# Shaping a Nanobody Against a Bacterial DUF1801 Protein

The target is a bacterial protein containing a DUF1801 domain, and the sequence used may represent only that domain. Its binding site spans several strands, neighbouring loops and a short stretch of helix. The binder is a 123-residue nanobody, numbered sequentially rather than by an antibody scheme. All structures and binding outcomes here are computed, and none has experimental support.

Target sequence: MELTEYLANIPKSRKSRFESIRKRIKILYLKAKESMRYKMPTYEFAEGWVALANQKSYISLYTCSFAHIAEFKDKHGTIKTGRGCINFRDRDEIPLTDLDSVIQSAMEFRH

Starting nanobody: QVQLQESGGGLVQAGGSLRLSCTASGRTSRYPWMGWFRQAPGKDREFVAAINRIDGITDNAGSVKGRFTISRDNAKNTVYLQMNSLKPEDTAVYYCAAAPAMDENWNLLIDYWGQGTQVTVSS

Each design modifies the baseline, the best sequence so far, and is compared with it.

## Contacts across the three CDRs

With I57→R and D103→R in place, the target is predicted to be engaged worse than by the baseline. Originally, I57 in CDR2 rests on target F66, and D103 in CDR3 on target Y62. The variant has no reliable pose, so either long, positive side chain could be responsible.

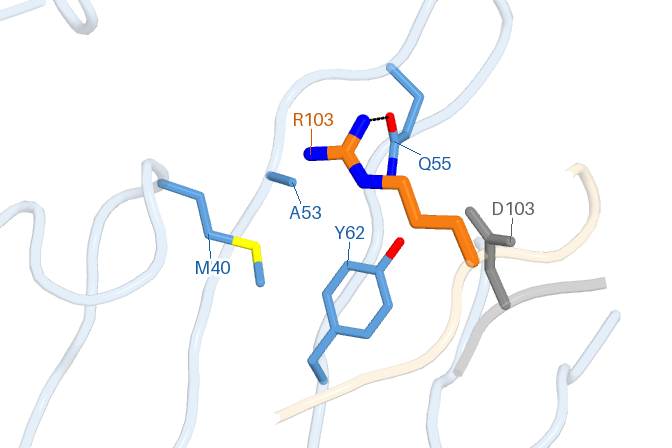
D103→R near target M40, A53, Q55 and Y62, with the old side chain gray, the new one orange and target residues blue. Here and below, any dashes link polar atoms that lie close in one sampled model; the description keeps to bonds found in a majority of the models.

The modelled grip of the P32→I, W33→I variant loosens. These CDR1 residues lie against target C64 and R83, respectively. No dependable pose emerges without them, perhaps because isoleucine supplies neither proline's rigidity nor tryptophan's broad face.

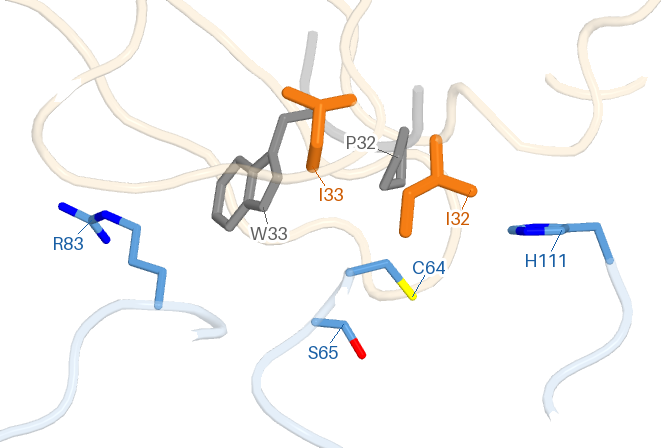
P32→I and W33→I with target C64, S65, R83 and H111.

The D55→F, L109→I design is predicted to bind more weakly than the baseline. D55 in CDR2 hydrogen-bonds to the backbone of target F66, which a phenylalanine side chain cannot do, while L109 in CDR3 touches target Y62. The new placement is uncertain, and the two effects cannot be separated.

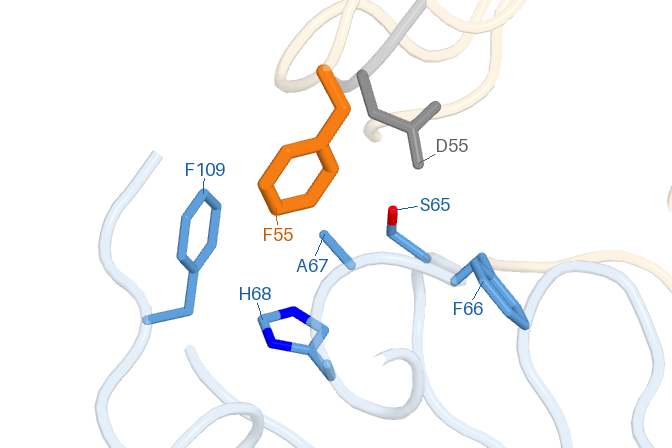
D55→F beside target S65, F66, A67, H68 and F109.

## Along CDR3

N105→Y is expected to be an improvement. The asparagine has no lasting contact, whereas the tyrosine packs against target Y58, suggesting that a large ring can reach otherwise unused aromatic surface. Y105 joins the baseline.

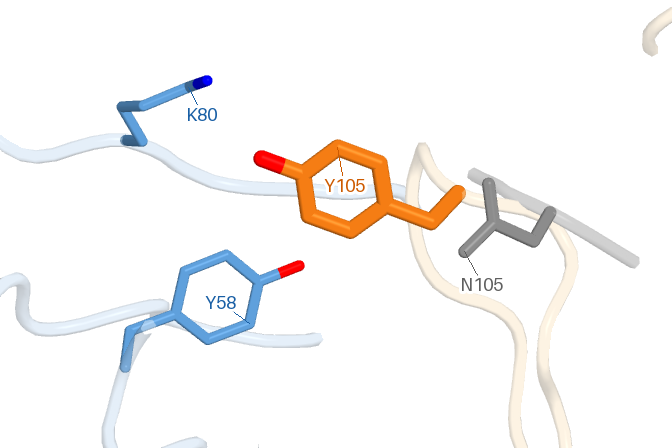
N105→Y with target Y58 and K80.

In predicted binding, W106→Q makes the binder far inferior to the baseline. Although W106 meets target R83 in the starting model, neither it nor the glutamine holds a steady contact here. A hydrogen bond from binder D103 to target Y62 disappears, but direct contacts explain little of so large a loss. The tryptophan may support the loop's shape.

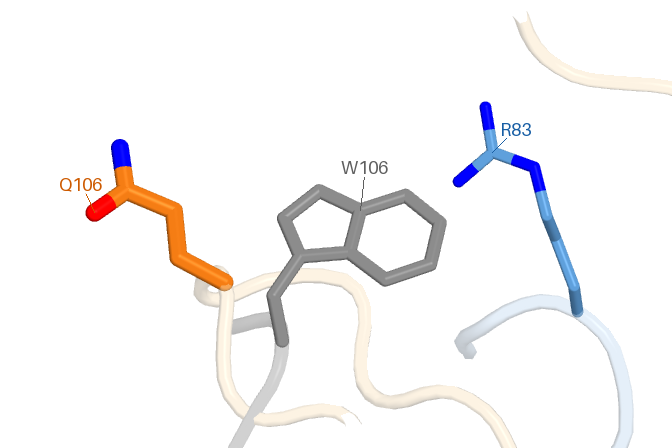
W106→Q near target R83.

The predicted effect of Y105→R on binding is a reduction. The tyrosine's packing on target Y58 gives way to an arginine that only grazes target Q55. Length alone seems a poor replacement for a ring.

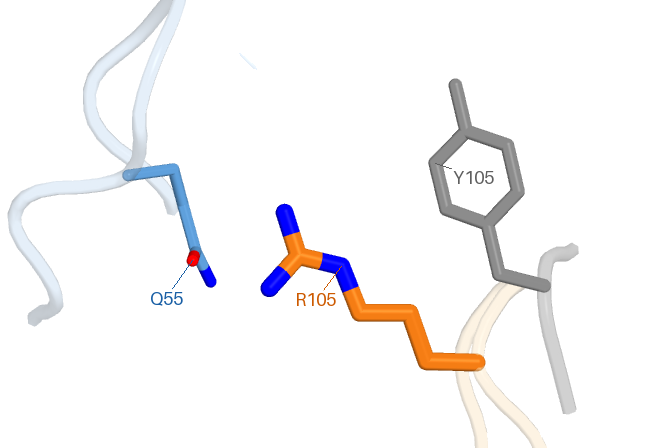
Y105→R near target Q55, with the old binder superimposed on the new pose.

With P100→A and Y105→T, the modelled binder engages the target less well than the baseline. Alanine keeps proline's contacts with target Y38 and W49, and binder D55 gains a hydrogen bond to target S65. Threonine, however, loses touch with target Y58, a plausible cause that this pair does not isolate.

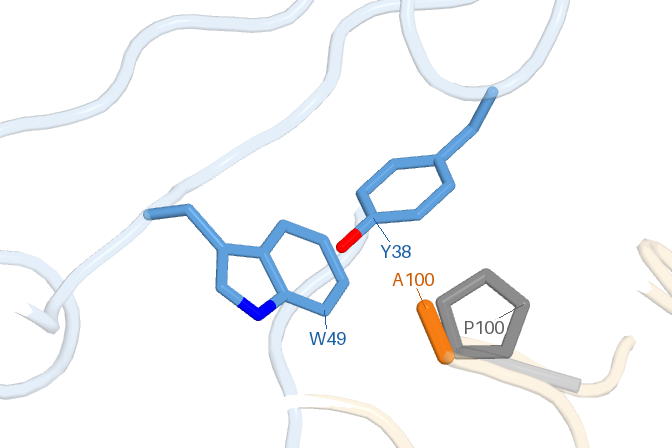
P100→A against target Y38 and W49.

E104→A loosens the computed grip. Neither residue contacts the target consistently, so the interface offers no evident explanation.

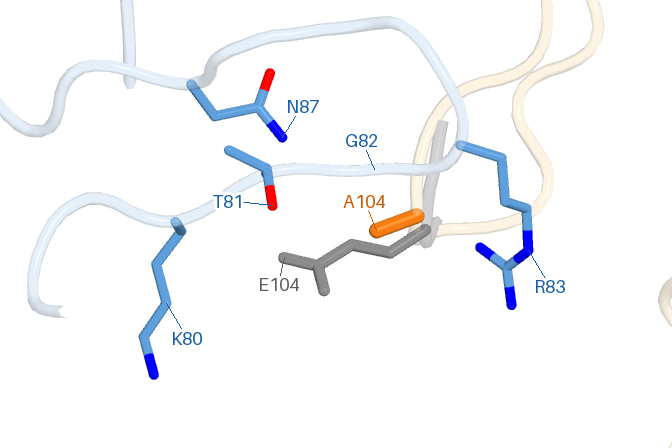
E104→A near target K80, T81, G82, R83 and N87.

The L109→F variant is expected to bind on par with the baseline. Leucine now only brushes target Y38 and M40, while phenylalanine packs against both and against target Y62. Elsewhere, binder R30 gains contact with target H111, binder A101 with target W49, and binder W33 hydrogen-bonds to the backbone of target C64. These additions bring no clear predicted advantage, and leucine stays.

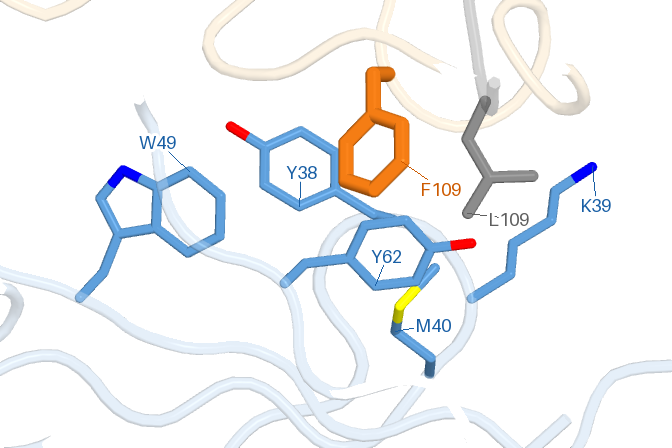
L109→F among target Y38, K39, M40, W49 and Y62.

L109→I alone is predicted to be a major setback. Leucine's light touch on target Y38 and M40 is replaced by no credible pose at all. Since both leucine and phenylalanine are accommodated, isoleucine's branching next to the backbone may disturb the loop.

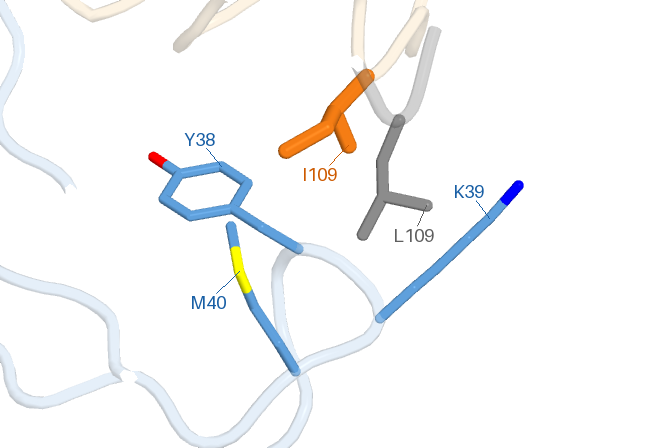
L109→I beside target Y38, K39 and M40.

## Charged residues and their neighbours

In modelled binding, D55→N with D59→W leaves the binder far inferior to the baseline. In CDR2, D55 lightly touches target S65 and F66, while D59 lies against target R83 and forms a salt bridge with it. The variant cannot be placed with confidence. Losing that charge pair is a reasonable suspect, although both acids disappear together.

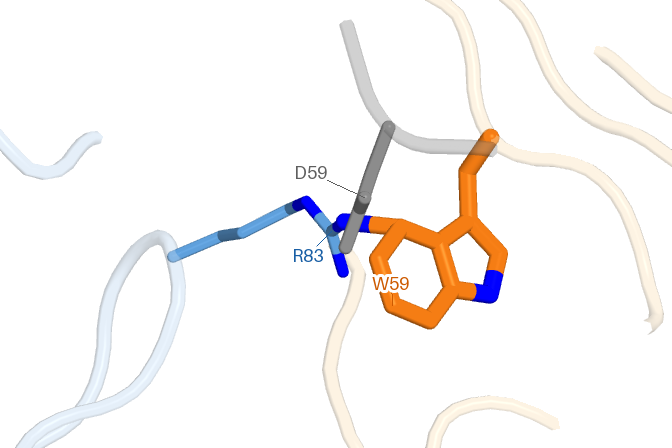
D59→W near target R83.

The computed effect of P100→D with D111→E, both in CDR3, is an improvement. Where proline packs on target Y38 and W49, aspartate keeps the Y38 contact, hydrogen-bonds to it and forms a salt bridge with target R37. E111 gives up the salt bridge that D111 makes with target K39.

The pose also shifts: binder N52 and D55 gain contacts with target S65, binder A101 meets target W49, and binder D103 loses its hydrogen bond to target Y62. The new charge pair may outweigh the losses, but this design cannot apportion credit. Both substitutions enter the baseline.

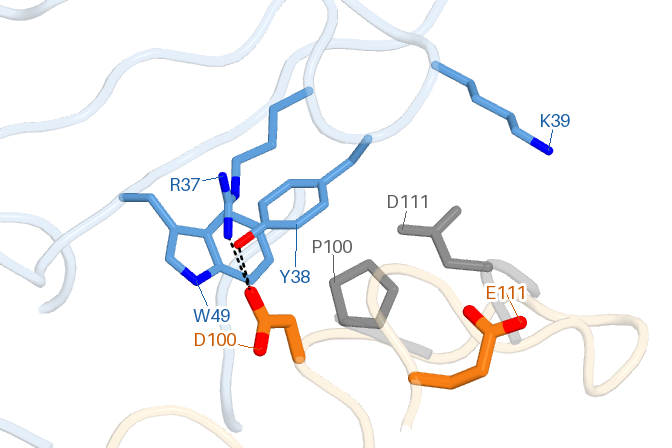
P100→D and D111→E with target R37, Y38, K39 and W49.

With R30→K and D59→R, the target is expected to be engaged far worse than by the baseline. R30 in CDR1 forms a salt bridge with target E44 and leans on target W49 and H111, despite the nearby positive charge of target R37. Lysine keeps the charge but lacks arginine's flat tip, while R59 replaces the acidic partner of target R83 with a like charge. Either could explain why no trustworthy pose is found.

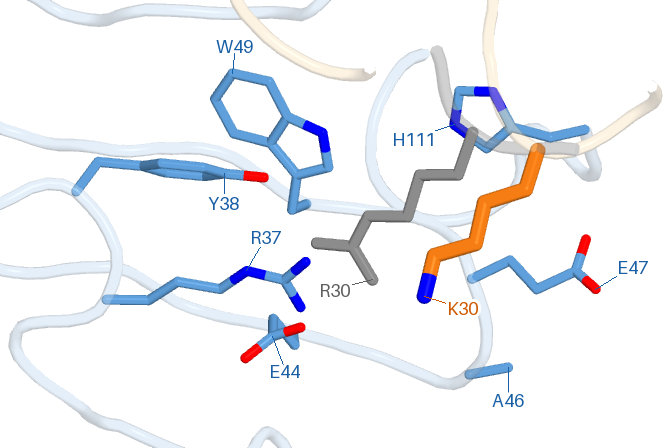
R30→K among target R37, Y38, E44, A46, E47, W49 and H111.

The predicted grip of the R30→M, I54→Y variant loosens sharply, again without a settled pose. Methionine cannot preserve the salt bridge to target E44. Tyrosine may also be too bulky where I54, in CDR2, nestles against target C64, S65 and F109.

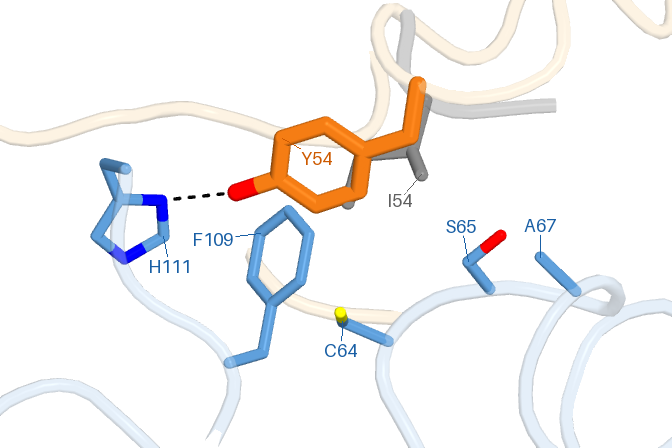
I54→Y with target C64, S65, A67, F109 and H111.

## The surface around target Y38

The R53→W, A101→F design is predicted to bind more strongly than the baseline. Position 53 in CDR2 has no persistent contact before or after, and binder N52 loses its packing on target S65. In CDR3, alanine reaches only target W49, whereas phenylalanine contacts target Y38, M40, W49 and Y62. Filling this aromatic and methionine cluster is the likelier explanation, though it is not tested separately. Both substitutions are carried forward.

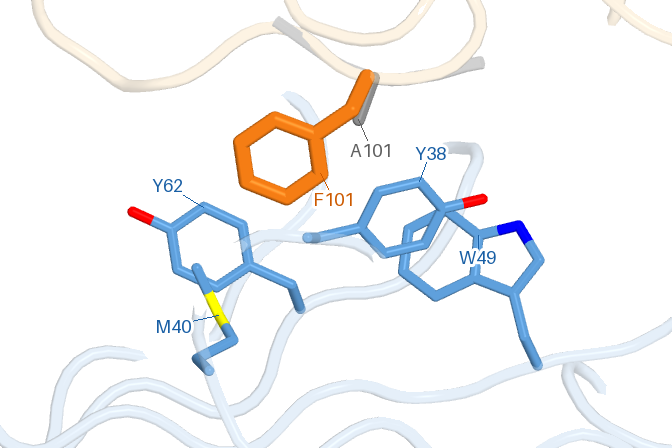
A101→F among target Y38, M40, W49 and Y62.

The reversion D100→P is expected to be a severe setback. Proline still touches target Y38, but the hydrogen bond to it and the salt bridge to target R37 vanish. Binder D59 also loses its packing on target R83, and binder I110 on target R37. This single substitution isolates the value of aspartate in this background and suggests that its polar contacts help seat the wider interface.

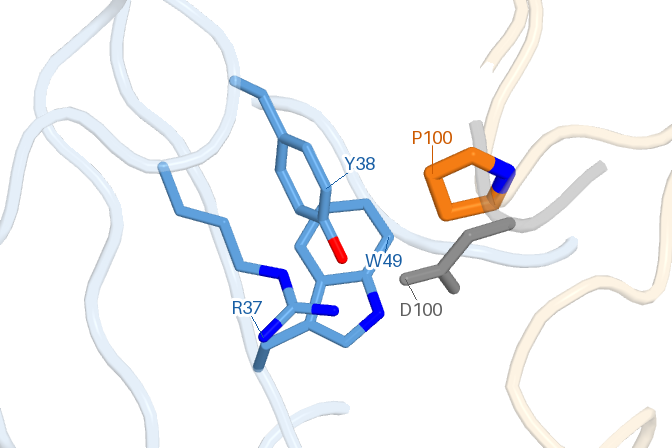
D100→P beside target R37, Y38 and W49.

## The assembled interface

The best design combines R53→W, P100→D, A101→F, N105→Y and D111→E. It has a confidently modelled interface and is predicted to bind far better than the starting nanobody.

Final sequence: QVQLQESGGGLVQAGGSLRLSCTASGRTSRYPWMGWFRQAPGKDREFVAAINWIDGITDNAGSVKGRFTISRDNAKNTVYLQMNSLKPEDTAVYYCAAADFMDEYWNLLIEYWGQGTQVTVSS

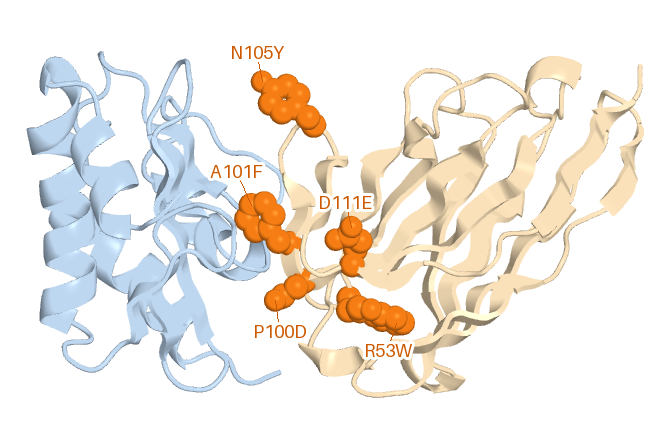
The final complex, with the target pale blue, the binder pale orange and side chains that differ from the start as orange spheres.

The predictions favor a CDR3 that pairs charge with aromatic packing. Binder position 100 calls for aspartate facing target R37 and Y38, and position 101 appears to suit a large ring among target Y38, M40, W49 and Y62. Tyrosine is preferred at binder position 105, although its contact with target Y58 does not persist in the final model.

Around this centre, the models favor keeping binder W33 and acidic D59 against target R83, hydrophobic I54 and I57 along target C64 to F66, D55 hydrogen-bonding to that stretch, and R30. Evidence for these comes only from paired substitutions.

The changes to avoid, by prediction, are restoring proline at binder position 100, placing isoleucine at 109, and replacing W106 with glutamine or E104 with alanine. Such residues can matter even when they show little direct contact.